# Fitting a nanobody to a Moorena effector-associated domain protein

A surface that mixes acidic side chains with aromatic rings poses two chemical problems at once. A binder must cover the rings closely, yet supply partners for any charges it takes out of water. This largely helical site belongs to an effector-associated domain-containing protein from unclassified Moorena, and the sequence may represent just one domain.

Target sequence: MNLSGQQRKQLQEALIKAFPDKSSLEQMLSFELNKNLNAISGGANLKEVVFELIKIAEAENWIKDLIYGARELGGRRYGLKQLIRQECNDL

Starting nanobody (VHH): DVQLVESGGGLVQAGGSLRLSCAASGFTSSDTKYYWGRQAPGKGREWVSGIRAEDGKIAYASSVKGRFTISRDNAKNTLYLQMNNLKPEDTALYYCVKRIRIRPRGTSDFRIYDYWGQGTQVTVSS

Modelled complex:
């Protein structure tokens, strides 16, 4: 599944709001997806890290797992639920 | 069939402690996760903590890290949440969730089965 440019921007913003530091993002990836953030991205700041994370998740075909995992630990108050609904409408 | 029954809630003064239990019977796969969630009056649902069934890996929400401890007794199929240094803002209905993820053979998709308890009330007085 490939995201549109708008969907990708929305996902990036939602991930940063839900996981406002690298440690919380590392915890989500490790707990929900069994993935090592440091093996995925070497970005200098959270914005770059999340951008690279999304690109790799799309390229390796686990973007749905990323969205569901982030929804579970990030909660619905940060817009992740809305993004999932938009994705379902496009399918 | 899977059943989840929470217990251990009650009224406690700020600074106090409570231990919640969740009896979580039924099927468990290698990709099963247990969560504690809570819902305060007039607010949305908030994730609190999680534990993976297979290896016991743990995650906490930042609002409870250092104060709450999740654990699981595999022999009793019971999930625990030890809550220390309780604050009035911890007042909520606490419930457990069992999530089973399965990837059917020959597919790249997955199925998620969620099972929810009814909850146990925690009230922290100032």
């Amino acid at each position: 599944m490939n995201l549109s440019g708008q969907q990708r921007k929305q996902l990036q913003e939602a991930l940063i709001k839900a996981f406002p530091d690298k440690s919380s993002l590392e915890q989500m990836l490790s707990f929900e997806l069994n993935k090592n953030l440091n093996a995925i991205s070497g970005g200098a700041n959270l914005k770059e890290v999340v951008f690279e994370l999304i690109k790799i998740a799309e390229a390796e075909n686990w973007i749905k797992d990323l969205i569901y995992g982030a929804r579970e630990l990030g909660g619905r108050r940060y817009g992740l639920k809305q993004l999932i609904r938009q994705e379902c409408n496009d399918l | 069939d899977v059943q989840l029954v929470e217990s251990g809630g009650g009224l406690v003064q700020a600074g106090g402690s409570l231990r919640l239990s969740c009896a979580a019977s039924g099927f468990t796969s290698s990709d099963t996760k247990y969560y504690w969630g809570r819902q305060a009056p007039g607010k949305g649902r908030e994730w609190v903590s999680g534990i993976r069934a297979e290896d016991g890996k743990i995650a906490y929400a930042s609002s409870v890290k250092g104060r709450f401890t999740i654990s699981r007794d595999n022999a009793k199929n019971t999930l625990y949440l030890q809550m220390n240094n309780l604050k009035p803002e911890d007042t909520a209905l606490y419930y457990c969730v069992k999530r089973i993820r399965i990837r059917p053979r020959g597919t790249s998709d997955f199925r998620i089965y969620d099972y929810w308890g009814q909850g146990t009330q925690v009230t922290v007085s100032s």

The structures here were computed rather than measured, so every effect on binding is a prediction. Residues are numbered sequentially along each chain, without an antibody numbering scheme.

At the start, the nanobody's first two binding loops, CDR1 and CDR2, gathered around target Phe31, while CDR3 faced target Asp65, Tyr68 and Glu72. Each mutant carried one edit to the template, meaning the best nanobody so far.

Mutant 1. Lysine in place of Arg99, in CDR3, was predicted to weaken binding greatly. The arginine had rested against target Glu72 and formed a salt bridge with it, whereas the mutant could not be placed reliably on the target. Since lysine is also positive, arginine's reach or its broad, hydrogen-bonding guanidinium group probably mattered.

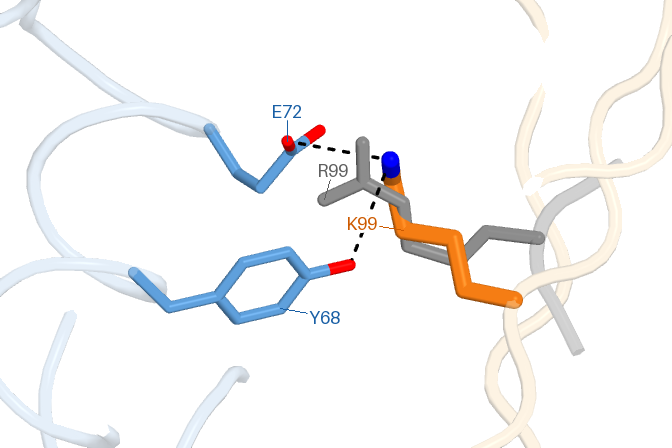
Lysine (orange) in place of Arg99 (gray), with target Tyr68 and Glu72 (blue). Throughout, dashed lines are the polar contacts of just the one model drawn; a bond that most other predictions lack is treated as absent in the text.

Mutant 2. Histidine in place of Arg99 was also predicted to weaken binding sharply. No dependable arrangement of the complex emerged. Shorter and mostly neutral, histidine was probably a poor substitute in the salt bridge to target Glu72.

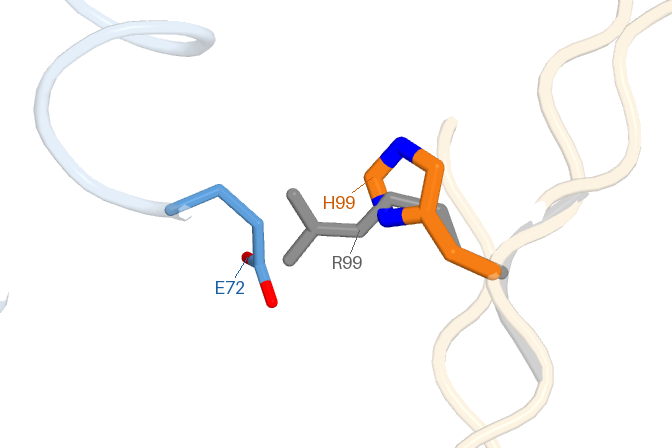
Histidine in place of Arg99, laid onto the template's pose, with target Glu72.

Mutant 3. Glycine in place of Arg52, in CDR2, left predicted binding about the same and was not kept. Arginine had hydrogen-bonded to the backbone of target Ser30 and lain against Phe31 and Asn34; glycine only grazed Phe31. Nanobody Lys57 gained a hydrogen bond to target Asn34, which may have offset the loss.

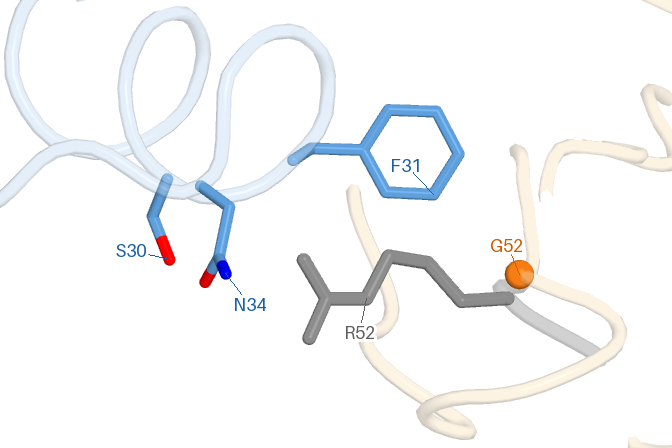
Glycine in place of Arg52, with target Ser30, Phe31 and Asn34.

Mutant 4. With leucine in place of Arg52, binding was predicted to weaken greatly. The mutant had no convincing docked position. Because glycine had been tolerated, losing arginine's contacts was not explanation enough; a branched, nonpolar side chain may have fitted badly beside target Ser30 and Asn34.

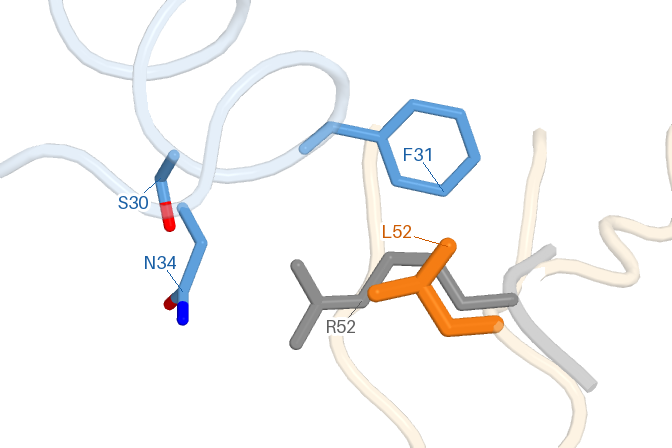
Leucine in place of Arg52, with target Ser30, Phe31 and Asn34.

Mutant 5. Histidine in place of Gly50, in CDR2, was predicted to weaken binding severely. Glycine had just brushed target Phe31, and the mutant's placement was uncertain. A residue that makes little contact can still matter by leaving room, and an added ring may have crowded Phe31.

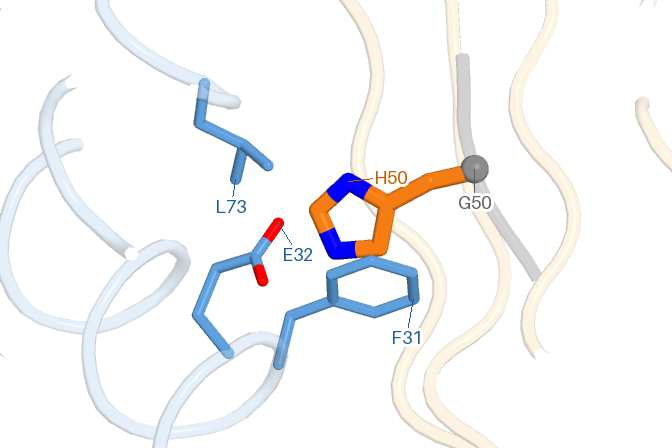
Histidine in place of Gly50, laid onto the template's pose, with target Phe31, Glu32 and Leu73.

Mutant 6. Asparagine in place of Arg103, in CDR3, was predicted to weaken binding. The salt bridge to target Asp65 disappeared, and the short, neutral amide found no lasting partner. A new hydrogen bond from nanobody Lys57 to target Asn34 apparently did not make up the difference.

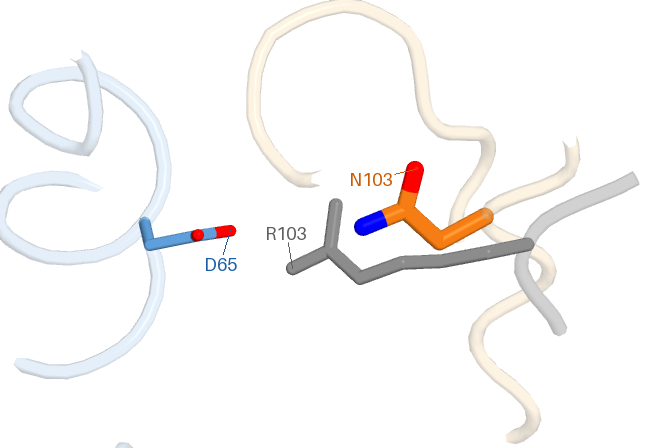
Asparagine in place of Arg103, with target Asp65.

Mutant 7. Threonine in place of Tyr35, in CDR1, was predicted to weaken binding greatly. Tyrosine had touched target Phe31, Glu32 and Glu72 and hydrogen-bonded to Glu32. The mutant gave no trustworthy complex, perhaps because threonine kept a hydroxyl but lacked the ring that carried it out to the target.

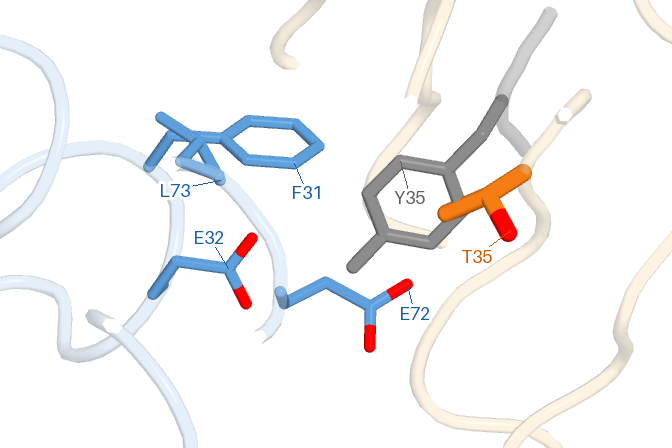
Threonine in place of Tyr35, with target Phe31, Glu32, Glu72 and Leu73.

Mutant 8. Arginine in place of Lys57, in CDR2, was predicted to strengthen binding, and this mutant became the template. Lysine had hydrogen-bonded to target Ser30 and leaned on Phe31. Arginine instead lay against Ser30 and bonded to its side chain, its backbone and Asn34. Nanobody Arg52 also gained a bond to the backbone of target Phe31. Guanidinium can donate hydrogen bonds in several directions, which likely suited this cluster of acceptors.

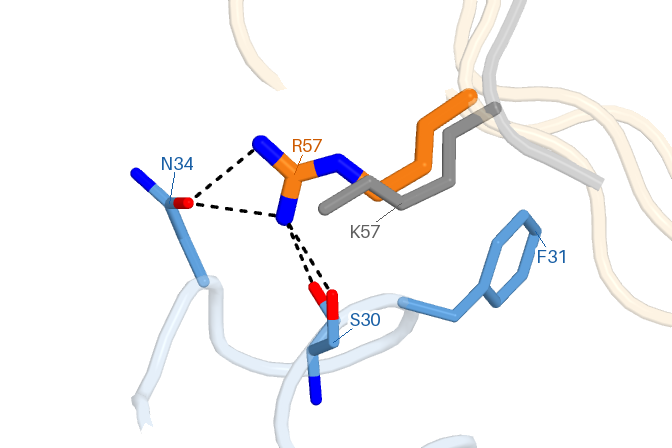
Arginine in place of Lys57, with target Ser30, Phe31 and Asn34.

Mutant 9. With histidine in place of Arg103, binding was predicted to weaken. The salt bridge to target Asp65 gave way to a glancing contact, and the nanobody shifted on the target. Together with the asparagine result, this suggested a need for a long, positive side chain.

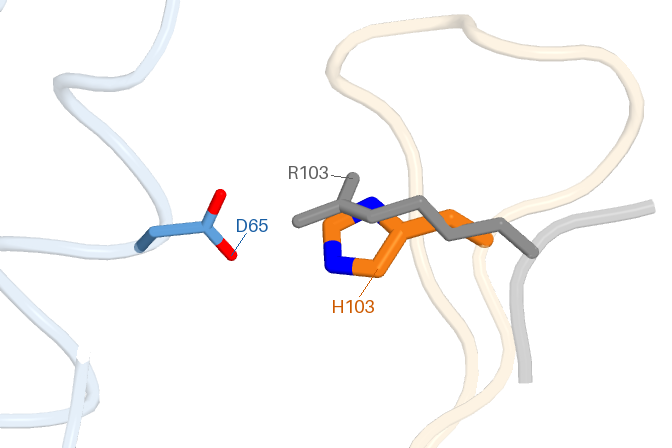
Histidine in place of Arg103, with target Asp65.

Mutant 10. Lysine in place of Arg99, now on the Arg57 template, was again predicted to weaken binding greatly. In this template arginine formed a salt bridge with target Glu32, while lysine lay against Glu72 and paired with that instead. A salt bridge thus remained, and the contacts did not readily explain so large a loss.

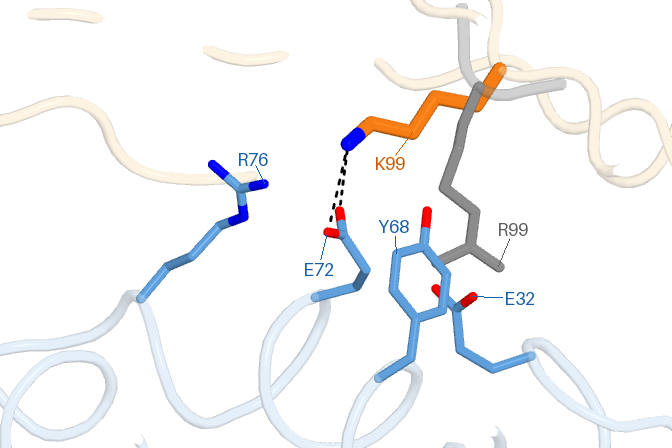
Lysine in place of Arg99, with target Glu32, Tyr68, Glu72 and Arg76.

Mutant 11. Leucine in place of Phe110, in CDR3, was predicted to weaken binding sharply. The ring had covered target Lys64, Asp65 and Tyr68, and without it the model found no reliable binding arrangement. Leucine is also hydrophobic, so the ring's size and flat face were probably important.

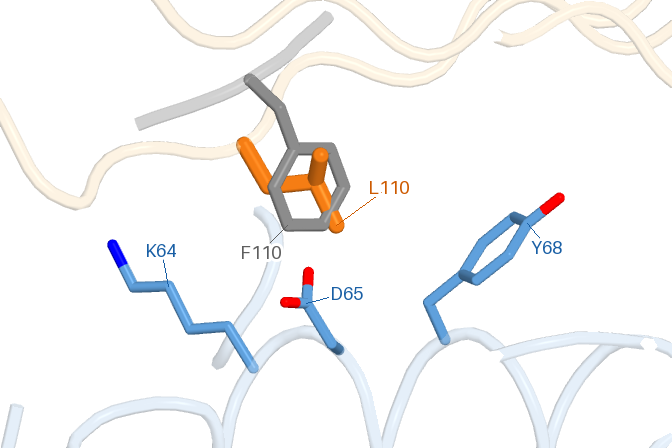
Leucine in place of Phe110, with target Lys64, Asp65 and Tyr68.

Mutant 12. For asparagine in place of Tyr35, the prediction was much weaker binding. The template's tyrosine met target Phe31 and hydrogen-bonded to Glu32; the mutant's position was unresolved. As with threonine, a small polar group seemed unable to do both jobs.

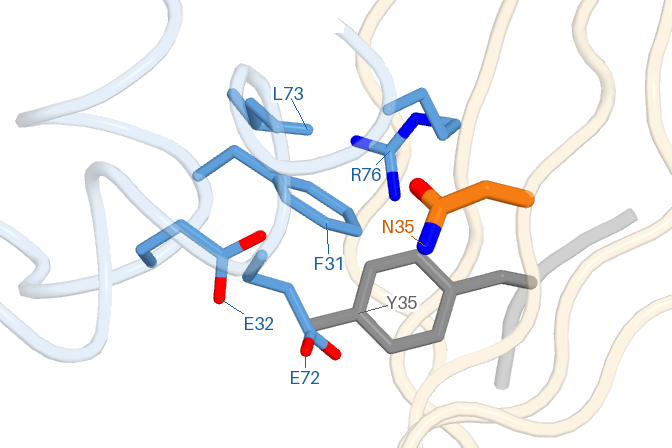
Asparagine in place of Tyr35, with target Phe31, Glu32, Glu72, Leu73 and Arg76.

Mutant 13. Valine in place of Gly50 was predicted to weaken binding severely. Glycine had sat at the edge of contact with target Phe31, and valine yielded no credible complex. Even a side chain smaller than histidine appeared hard to accommodate.

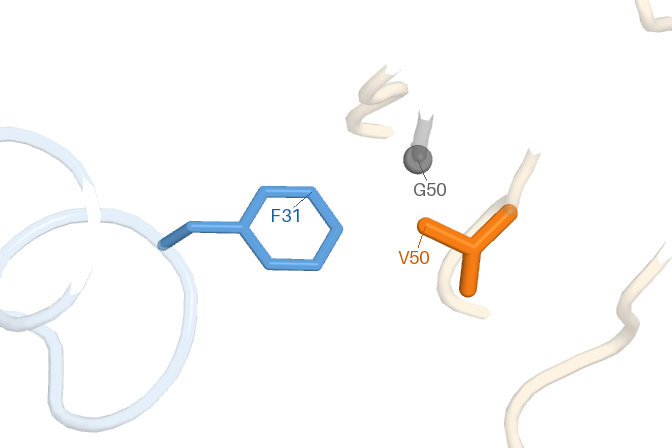
Valine in place of Gly50, with target Phe31.

Mutant 14. Asparagine in place of Gly50 was likewise predicted to weaken binding greatly. The fit beside target Phe31 could no longer be modeled with confidence. Aromatic, aliphatic and polar replacements had now fared alike, suggesting a need for glycine's small size or backbone flexibility.

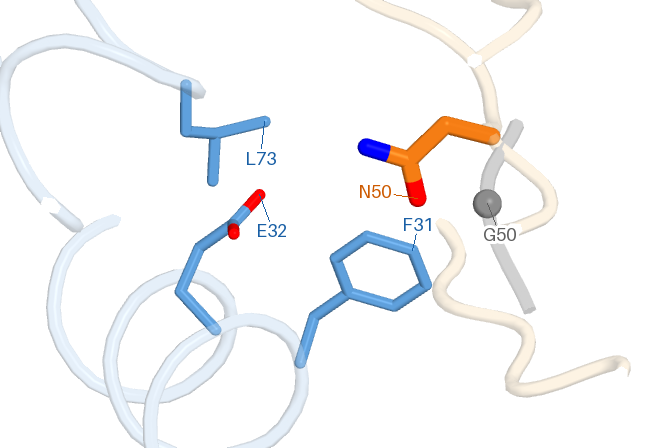
Asparagine in place of Gly50, with target Phe31, Glu32 and Leu73.

Mutant 15. Histidine in place of Asp109, in CDR3, was predicted to weaken binding. Aspartate had formed a salt bridge with target Lys64, whereas histidine made no consistent contact. Nanobody Phe110 also lost touch with target Tyr68, so the charge pair may have helped seat the neighboring ring.

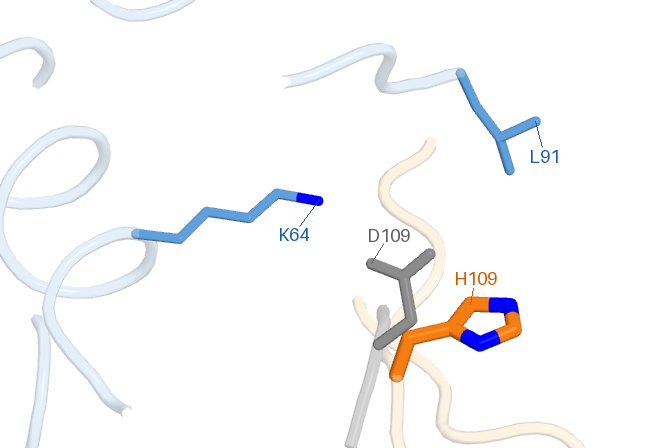
Histidine in place of Asp109, with target Lys64 and Leu91.

Mutant 16. With serine in place of Lys33, in CDR1, binding was predicted to weaken greatly. Lysine had lain along target Phe31 and Glu32 and hydrogen-bonded to the Glu32 backbone. The mutant lacked a dependable placement; serine was probably too short to supply either the packing or the bond.

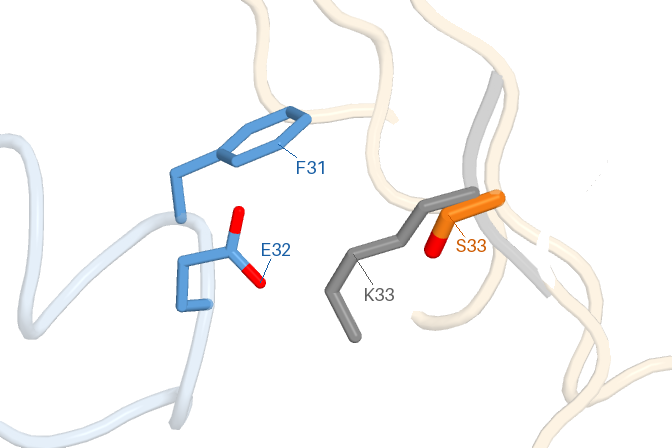
Serine in place of Lys33, laid onto the template's pose, with target Phe31 and Glu32.

Mutant 17. Proline in place of Arg101, in CDR3, was predicted to weaken binding severely. Arginine had formed a salt bridge with target Asp65, and no clear complex emerged without it. Proline both removes the charge and restricts the backbone, and either could have been responsible.

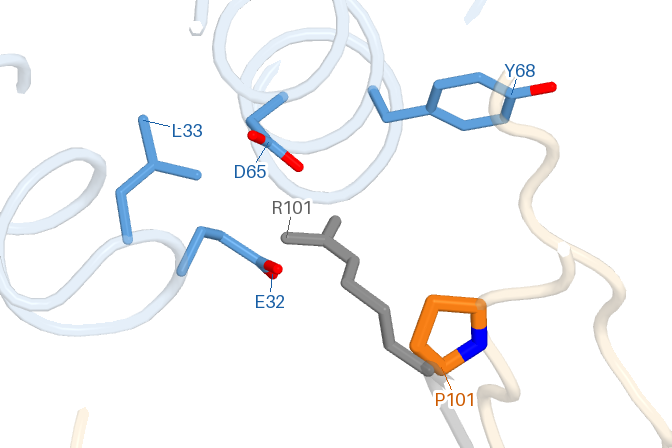
Proline in place of Arg101, laid onto the template's pose, with target Glu32, Leu33, Asp65 and Tyr68.

Mutant 18. Threonine in place of Ile58, in CDR2, was predicted to strengthen binding, and the edit joined Arg57 in the template. Isoleucine had only skimmed target Gln27 and Phe31, and threonine skimmed Phe31 alone, so local contacts did not explain the gain. Elsewhere, target Tyr68 gained a hydrogen bond from nanobody Arg99 and packing from Arg101, while nanobody Arg52 lost its bond to the backbone of target Ser30. The benefit may therefore have been indirect.

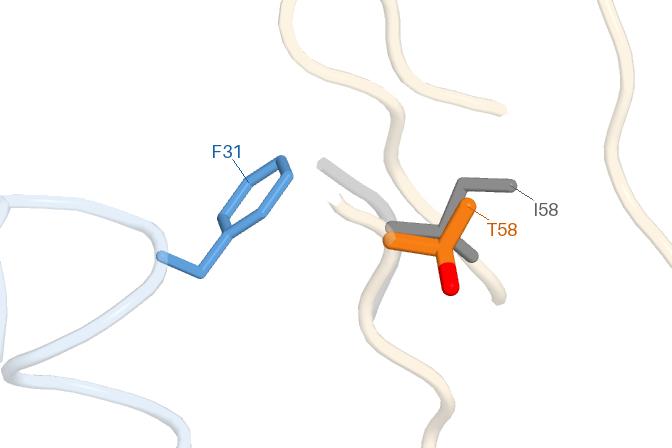
Threonine in place of Ile58, with target Phe31.

Mutant 19. Tyrosine in place of Phe110 was predicted to weaken binding greatly. Packing against target Lys64, Asp65 and Tyr68 was exchanged for a hydrogen bond to Asp65, and the nanobody moved. Its Lys33, Arg99 and Arg101 lost their respective links to the target's Glu32 backbone, Tyr68 and Asp65, and its Asp114 approached the like charge of target Glu72. Accommodating one extra hydroxyl apparently disturbed much of the interface.

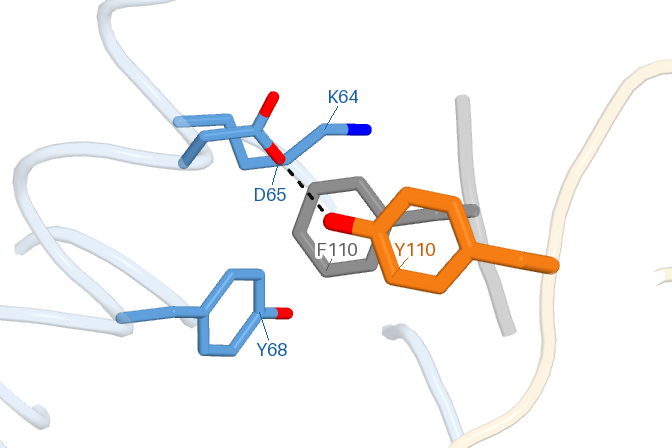
Tyrosine in place of Phe110, with target Lys64, Asp65 and Tyr68.

The best design was mutant 18, with arginine in place of Lys57 and threonine in place of Ile58. It was predicted to bind far more strongly than the starting nanobody, although confidence in its modeled interface was only moderate.

Final nanobody: DVQLVESGGGLVQAGGSLRLSCAASGFTSSDTKYYWGRQAPGKGREWVSGIRAEDGRTAYASSVKGRFTISRDNAKNTLYLQMNNLKPEDTALYYCVKRIRIRPRGTSDFRIYDYWGQGTQVTVSS

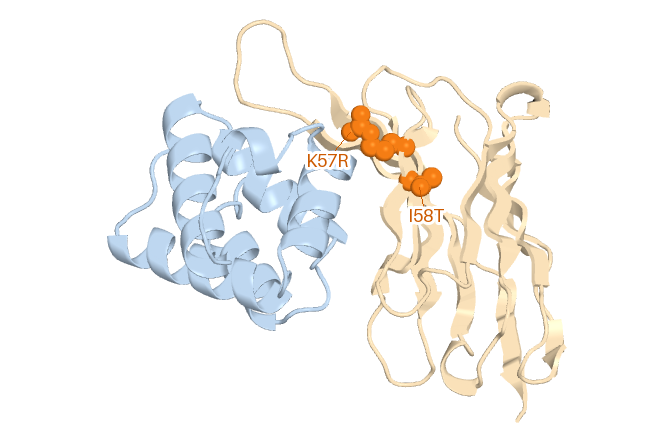
The final complex, with the target pale blue, the nanobody pale orange, and its Arg57 and Thr58 side chains as orange spheres.

Around target Phe31 and Glu32, the predictions favored side chains that both pack and hydrogen-bond: the nanobody's long Lys33 and aromatic Tyr35. Nearby they favored glycine at position 50, threonine over isoleucine at 58, and arginine at 57 to engage target Ser30 and Asn34. In CDR3 they favored arginine at 99 for target Glu72 and Tyr68, arginines at 101 and 103 for target Asp65, aspartate at 109 for target Lys64, and phenylalanine's plain ring at 110. Nanobody Glu46, Trp47, Ala59, Tyr60 and Ile112 also met the target but were never varied.

The predictions argued against adding a side chain at nanobody position 50, shortening those at 33 and 35, removing the paired CDR3 charges, or placing leucine at 52, where glycine was tolerated. Even close substitutes, lysine at 99 and tyrosine at 110, were costly, so the modeled site appeared to ask for matching shape as well as matching charge.